# Designing a nanobody against an ArnR1-like winged helix protein

The target is an ArnR1-like winged helix-turn-helix domain-containing protein from Euryarchaeota.

Target sequence: MTIGKTQVVERKSKGKVLDAMLESLQDLQWHSVEEIEEKSGLPEEKLASILSFFVDFDFISRAGEKSMAKITTLGLRFLALPRE

Starting nanobody, numbered sequentially along the chain: QVQLQESGGGLVQAGGSLRLSCAASGTILSDLFVGWYRQAPGKEREFVATIDWVGDTKYADSVKGRFTISRDNAKNTVYLQMNSLKPEDTAVYYCAVLDYDDLLDIYWGQGTQVTVSS

Co-folded model of the target and the binder:
Amino acid sequence: MTIGKTQVVERKSKGKVLDAMLESLQDLQWHSVEEIEEKSGLPEEKLASILSFFVDFDFISRAGEKSMAKITTLGLRFLALPRE
Amino acid sequence: QVQLQESGGGLVQAGGSLRLSCAASGTILSDLFVGWYRQAPGKEREFVATIDWVGDTKYADSVKGRFTISRDNAKNTVYLQMNSLKPEDTAVYYCAVLDYDDLLDIYWGQGTQVTVSS
């Protein structure tokens, strides 16, 4: 089905990064930071800054000399917050 | 545009108390994670306390029992009550918010100086 010419589905770009991170992490297993970077599309240095804050906020755990991350239940709730 | 403004810093003797405020415009703090950080001269910025959107709090070990983060939703303001202050608490204190918009931006205030004399 074709959406109208004005592509009103020029969606809120809000939440695209969050949705990608949720998709990557929602199984509550360890994932490589490289995998998260690829799926989220975030630049490396921005992802590193965000993950540092996520550790501070108890959203994620880190392992493997920071090469691995696993989301906590609190982090999962944050990534799943409604986006309007 | 999100803007954060800290206030309440100053000079205080060890054992004293201060209450810092972080007032926001351009966003609603009650919907976000808000954190306090501090940076002493020659050191990296370090985590102090955070409050989430349901009001749950977390503290760095070095401040537990002495500092309390709270929020006044009517004033769109987050506070840091600092009791039993020590000289090692001397730093510029910053509030920060993690914006969950598409790019997961982090916004910082300008900072407020806290100096604790012995």
């Amino acid at each position: 089905m074709t959406i109208g010419k004005t592509q009103v589905v020029e969606r809120k770009s809000k939440g695209k990064v969050l949705d990608a991170m949720l998709e990557s992490l929602q199984d509550l297993q360890w994932h490589s930071v490289e995998e998260i970077e690829e799926k989220s599309g975030l630049p490396e240095e921005k992802l590193a800054s965000i993950l540092s804050f996520f550790v501070d906020f108890d959203f994620i755990s880190r392992a493997g000399e920071k090469s691995m991350a696993k989301i906590t239940t609190l982090g999962l709730r944050f990534l799943a917050l409604p986006r309007e | 545009q999100v803007q954060l403004q800290e206030s309440g810093g100053g000079l205080v003797q060890a054992g004293g108390s201060l209450r810092l405020s972080c007032a926001a415009s351009g966003t609603i703090l009650s919907d976000l994670f808000v954190g306090w950080y501090r940076q002493a001269p020659g050191k990296e910025r370090e985590f102090v306390a955070t409050i989430d959107w349901v009001g749950d709090t977390k503290y760095a070990d070095s401040v537990k029992g002495r500092f309390t983060i709270s929020r006044d939703n009517a004033k769109n303001t987050v506070y840091l009550q600092m009791n039993s202050l020590k000289p090692e608490d001397t730093a510029v204190y910053y509030c920060a918010v993690l914006d969950y918009d598409d790019l997961l931006d982090i916004y910082w205030g300008q900072g407020t100086q806290v100096t604790v004399s012995s």

Every structure and binding verdict here comes from computation rather than experiment.

## 1. D102K

Problem: What does reversing a charge in CDR3 with D102K do?

Solution: The mutation is predicted to be neutral, and the starting design remains the incumbent. Asp102 hydrogen-bonds to the backbone of target Lys16, whereas Lys102 only grazes target Lys14, so that bond seems dispensable.

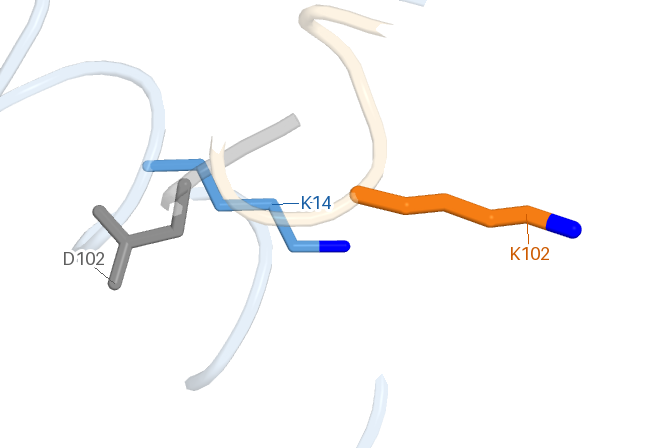
D102K near target Lys14, with the old side chain overlaid in gray, the new one in orange and the target in blue. Each close-up shows one of several predicted models, with close polar atoms joined by dashes; the description keeps to bonds found in a majority of the models.

## 2. D56F

Problem: How does an aromatic ring fare in place of a CDR2 acid, as in D56F?

Solution: Predicted binding is stronger, and this variant becomes the incumbent. The binder's Asp56 has no lasting contact, while Phe56 brushes target Leu74 and binder Trp53 gains target Phe59. A nonpolar group probably suits this hydrophobic patch, though the direct contact is light.

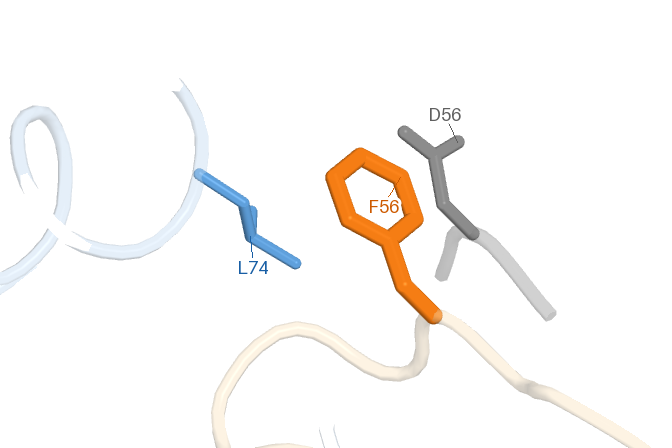
D56F beside target Leu74.

## 3. L98F

Problem: What follows from enlarging a hydrophobic CDR3 residue with L98F?

Solution: Predicted binding is much stronger, so the mutation is kept. Position 98 retains target Phe53 and trades target Phe54 for Phe57. Binder Phe33 also reaches Phe53, and binder Tyr100 gains hydrogen bonds to target Asp19. A better fit among the target's rings may outweigh the lost salt bridge from binder Asp105 to target Lys46.

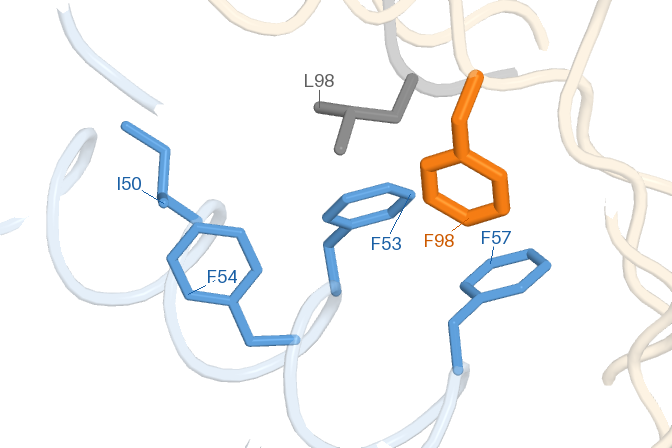
L98F among target Ile50, Phe53, Phe54 and Phe57.

## 4. D52L, Y100F, D101L, L103D

Problem: What happens when D52L in CDR2 joins Y100F, D101L and L103D in CDR3?

Solution: The set is predicted to be strongly deleterious and is dropped. Phe100 lacks tyrosine's hydrogen bonds to target Asp19, Asp103 gives up leucine's contact with target Val17 and Leu42, and the pose shifts. Leu52 does settle against target Phe57 and Phe59, but the individual effects cannot be separated.

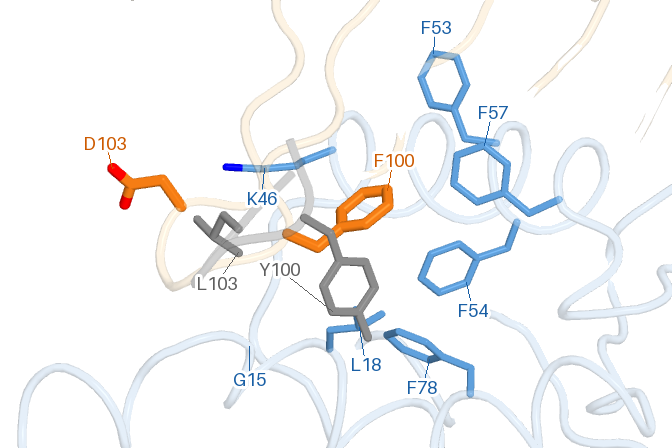
Y100F and L103D with target residues including Leu18, Lys46 and Phe54.

## 5. D52F, W53L, V54D, K58N

Problem: How does remodelling CDR2 with D52F, W53L, V54D and K58N turn out?

Solution: The combination is predicted to be beneficial and becomes the incumbent. Where Asp52 only skims target Phe57, Phe52 lies against target Arg11, Phe57 and Phe78. Asn58 bonds to the target backbone at Asp56 instead of Val55 and also meets Phe57. Leu53 makes lighter contact than tryptophan, and position 54 stays unengaged. Binder Phe56 now reaches target Arg77, Phe78 and Leu81. Fuller coverage of the hydrophobic surface may explain the group's gain.

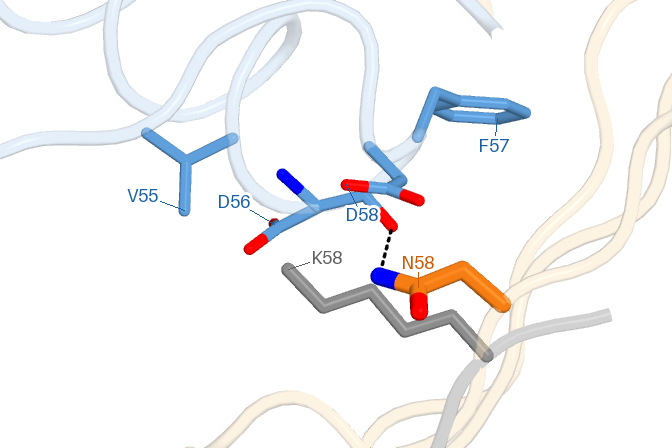
K58N with target Val55, Asp56, Phe57 and Asp58.

## 6. L103Y

Problem: Does a larger, aromatic side chain from L103Y matter in CDR3?

Solution: Predicted binding is essentially unchanged, and the incumbent stays. Both residues hydrogen-bond to target Lys46 through their backbone, an interaction that needs no particular side chain.

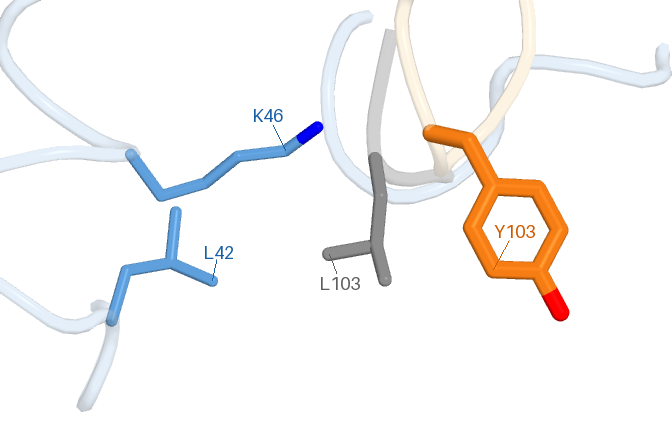
L103Y near target Leu42 and Lys46.

## 7. G55H, F56L, D102Y, L104E

Problem: What comes of combining G55H and F56L in CDR2 with D102Y and L104E in CDR3?

Solution: Predicted binding is weaker, so none is kept. Leu56 loses the ring's contacts with target Phe59, Arg77 and Leu81. Glu104 forms a salt bridge with target Lys46 but leaves target Leu18, Ile50 and Phe53, where binder Leu103 steps in. His55 and Tyr102 make little or no contact. Reduced hydrophobic coverage is a plausible cause.

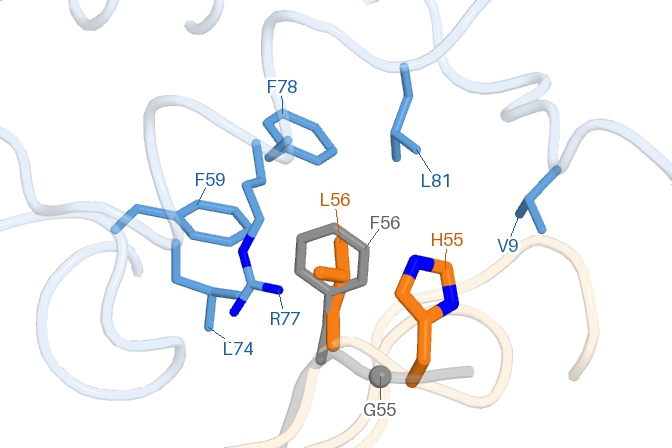
F56L and G55H with target Val9, Phe59, Leu74, Arg77, Phe78 and Leu81.

## 8. V34T, N58S, L103V, L104E

Problem: How do V34T in CDR1, N58S in CDR2, and L103V and L104E in CDR3 act together?

Solution: They are predicted to be highly deleterious, and the incumbent stands. The variant cannot be placed reliably on the target, so its contacts are unknown. The incumbent's Asn58 and Leu104 both engage several target residues, which makes their replacement suspect but proves nothing.

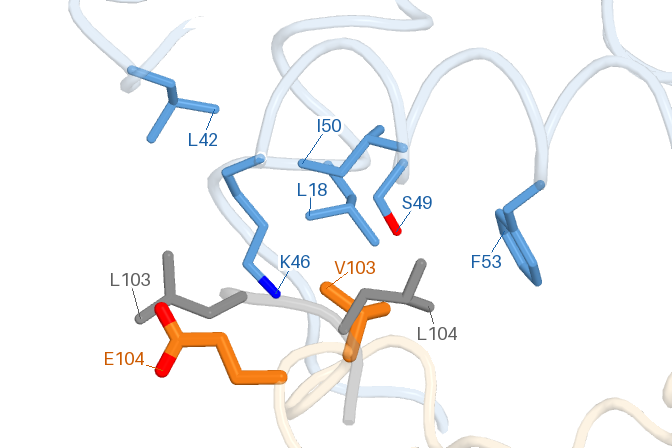
L103V and L104E laid onto the incumbent's pose, near target Leu18, Lys46, Ile50 and Phe53.

## 9. D31T, F56Y, Y100Q, L103A

Problem: What is the effect of D31T in CDR1, F56Y in CDR2, and Y100Q and L103A in CDR3?

Solution: This variant has weaker predicted binding and is set aside. Gln100 bonds to target Arg11, abandoning tyrosine's site around target Leu18, Asp19, Phe53 and Phe78. Tyr56 keeps only target Leu74, and Thr31 loses the salt bridge to target Lys12, while Ala103 still touches target Lys46. The lost aromatic packing may matter most.

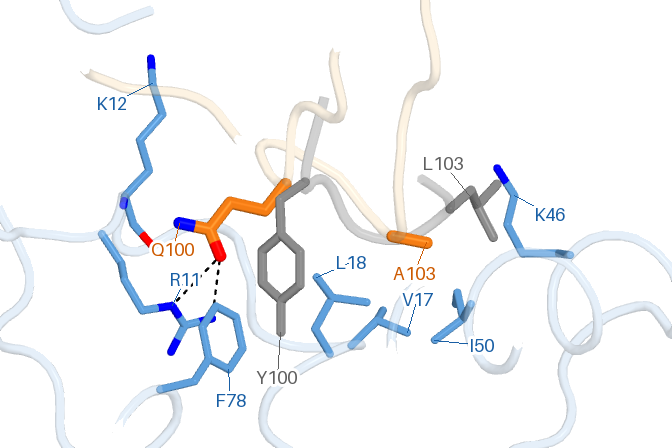
Y100Q and L103A with target residues including Arg11, Val17, Leu18 and Lys46.

## 10. F33H, V34H, L53I, D102E

Problem: Where do F33H and V34H in CDR1 lead, alongside L53I in CDR2 and D102E in CDR3?

Solution: Predicted binding is much weaker, leaving the incumbent in place. His33 keeps target Phe53 and Phe57 but loses Phe59 and Phe78. The other mutated positions make at most glancing contact before or after, so the smaller, more polar ring is a likely contributor.

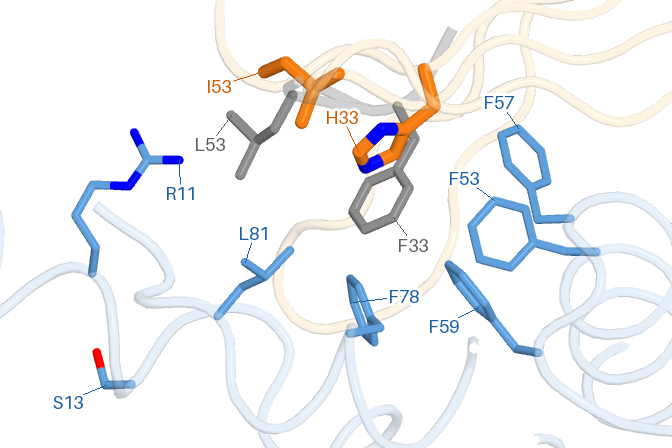
F33H and L53I with target residues including Phe53, Phe57, Phe59 and Phe78.

## 11. D31N

Problem: What does removing a CDR1 charge with D31N change?

Solution: The predicted effect is neutral, and Asp31 is retained. Asn31 loses both the packing and the salt bridge with target Lys12. That ion pair apparently adds little, perhaps because water competes for both charges.

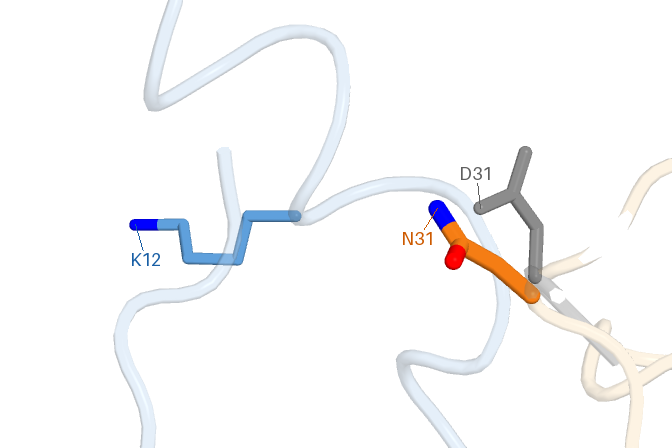
D31N beside target Lys12.

## 12. F52I, F56L, Y100F, L104V

Problem: How do the nonpolar replacements F52I and F56L in CDR2, with Y100F and L104V in CDR3, fare?

Solution: Together they make predicted binding far weaker and are discarded. Ile52 merely grazes target Phe59, Leu56 holds only target Leu74, Phe100 loses the bonds to target Asp19, and Val104 has no stable partner. Every side chain shrinks, suggesting that hydrophobicity needs size and shape to go with it.

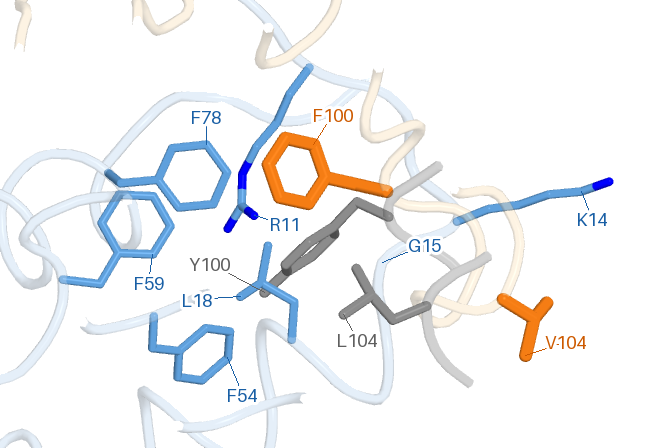
Y100F and L104V with target residues including Gly15, Leu18 and Phe78.

## 13. F33L

Problem: What happens when F33L alone makes a CDR1 aromatic residue aliphatic?

Solution: The mutation is predicted to be deleterious, so Phe33 stays. Its ring spans target Phe53, Phe57, Phe59 and Phe78, whereas leucine reaches only Phe57. Binder Phe56 also loses target Phe78 and Leu81. This isolated change supports the idea that the aromatic cluster prefers a broad, flat partner.

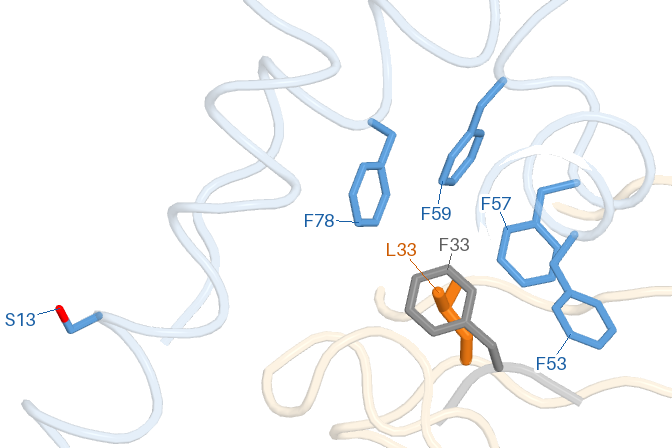
F33L with target Ser13, Phe53, Phe57, Phe59 and Phe78.

## 14. F52R, D102G, L103N, L104G

Problem: What results from F52R in CDR2 plus D102G, L103N and L104G in CDR3?

Solution: Predicted binding is weaker, and the variant is not adopted. Arg52 lies along target Phe57, Phe59 and Phe78 and bonds to the backbone of target Leu74, while Asn103 preserves the backbone bond to target Lys46. Gly102 gives up only faint contacts, but Gly104 cannot replace leucine against target Leu18, Ile50 and Phe53. That gap and a more flexible loop could explain the loss.

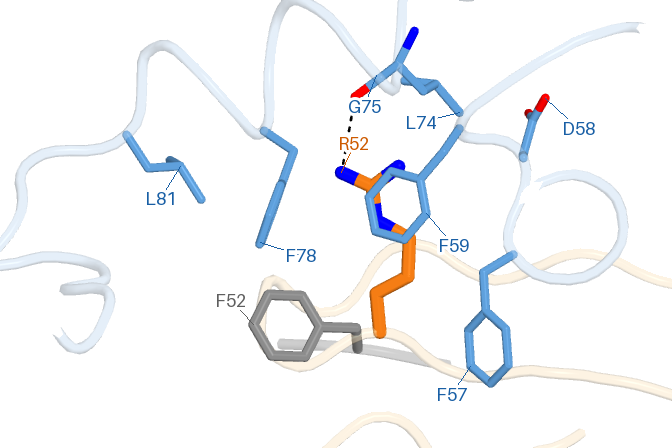
F52R with target residues including Phe57, Phe59, Leu74 and Phe78.

## 15. F33Y, L53I, Y100W, L103F

Problem: How does added bulk from F33Y in CDR1 and Y100W and L103F in CDR3 play out, with L53I in CDR2?

Solution: The set is predicted to be strongly deleterious, and the incumbent holds. Tyr33 retains only Phe78 of the target's aromatic cluster, and binder Thr50 loses target Asp56. Trp100 still bonds to target Asp19, and it, Ile53 and Phe103 all find new contacts. These apparently fail to offset the losses.

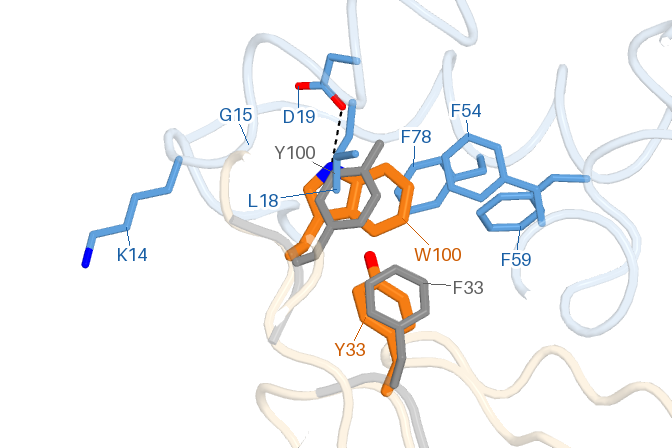
Y100W and F33Y with target residues including Leu18, Asp19, Phe54, Phe59 and Phe78.

## 16. T57I

Problem: Does making CDR2 more hydrophobic with T57I have an effect?

Solution: Predicted binding is about the same, so Thr57 remains. Either side chain only brushes target Leu74, probably leaving little surface to bury.

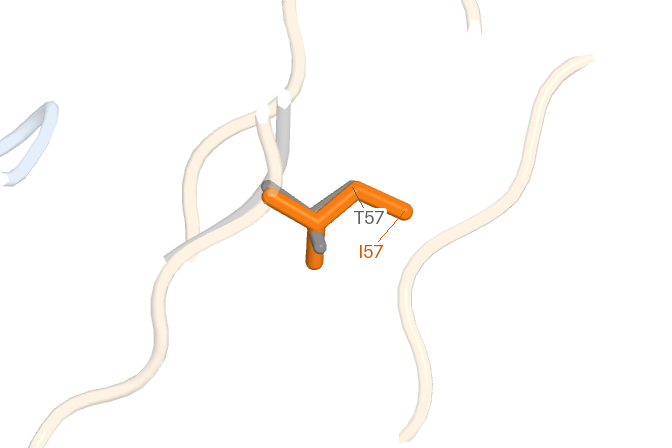
T57I, with no target residue close enough to draw.

## 17. N58K

Problem: What if N58K restores the original lysine in CDR2?

Solution: Predicted binding is much weaker, and Asn58 is kept. Lys58 bonds to the backbone of target Val55 and Asp56 but loses target Phe57, while binder Thr50 loses its packing and backbone bond with target Asp56. This reversal shows that Asn58 matters in the remodelled loop, possibly because its short amide lets Thr50 sit close to the target.

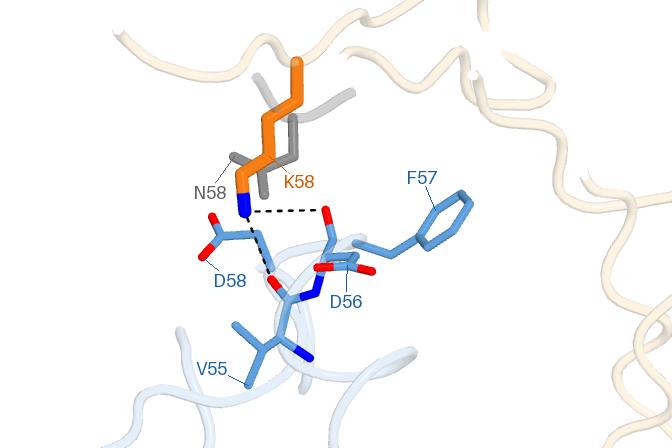
N58K with target Val55, Asp56, Phe57 and Asp58.

## 18. D99I

Problem: How does exchanging a CDR3 acid for a branched hydrocarbon with D99I work out?

Solution: It is predicted to be neutral and is not carried forward. Neither residue makes a lasting target contact, which likely explains the indifference.

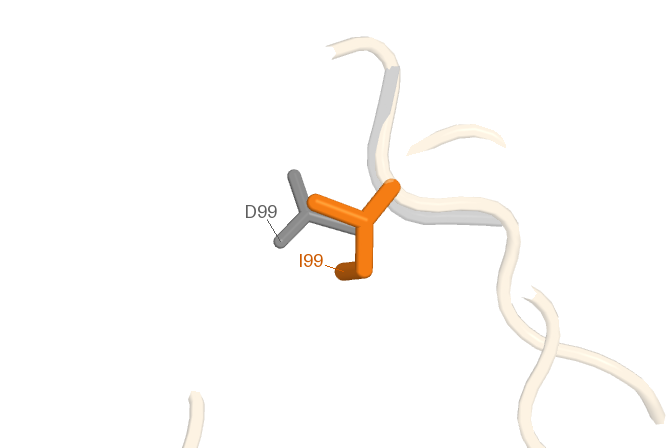
D99I, with no target residue near enough to show.

## What this target wants from a binder

The best design is variant 5, carrying D52F, W53L, V54D, D56F, K58N and L98F. Its predicted binding is much stronger than the starting nanobody's, and its interface is modelled with confidence.

Final sequence: QVQLQESGGGLVQAGGSLRLSCAASGTILSDLFVGWYRQAPGKEREFVATIFLDGFTNYADSVKGRFTISRDNAKNTVYLQMNSLKPEDTAVYYCAVFDYDDLLDIYWGQGTQVTVSS

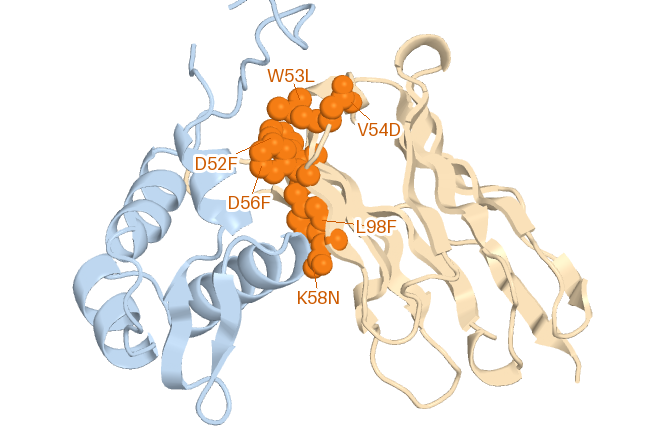
The final complex, with the target in pale blue, the binder in pale orange and the side chains changed from the start as orange spheres.

The predictions favor aromatic rings over the target's hydrophobic surface of Phe53, Phe57, Phe59, Leu74 and Phe78. Single mutations support phenylalanine at binder positions 33, 56 and 98, as well as asparagine rather than lysine at 58. Asn58 joins binder Tyr37, Phe47 and Thr50 around target Asp56.

Evidence for binder Phe52, Tyr100 and Leu104 comes only from combined mutations. It points to another ring at 52, a ring at 100 that also hydrogen-bonds to target Asp19, and a leucine-sized nonpolar group at 104 against target Leu18, Ile50 and Phe53.

Binder positions 31, 57, 99, 102 and 103 each tolerate the single mutation tried. The predictions argue against shrinking the central hydrophobic side chains or making them more polar, even in variants that gain a salt bridge or hydrogen bond in return.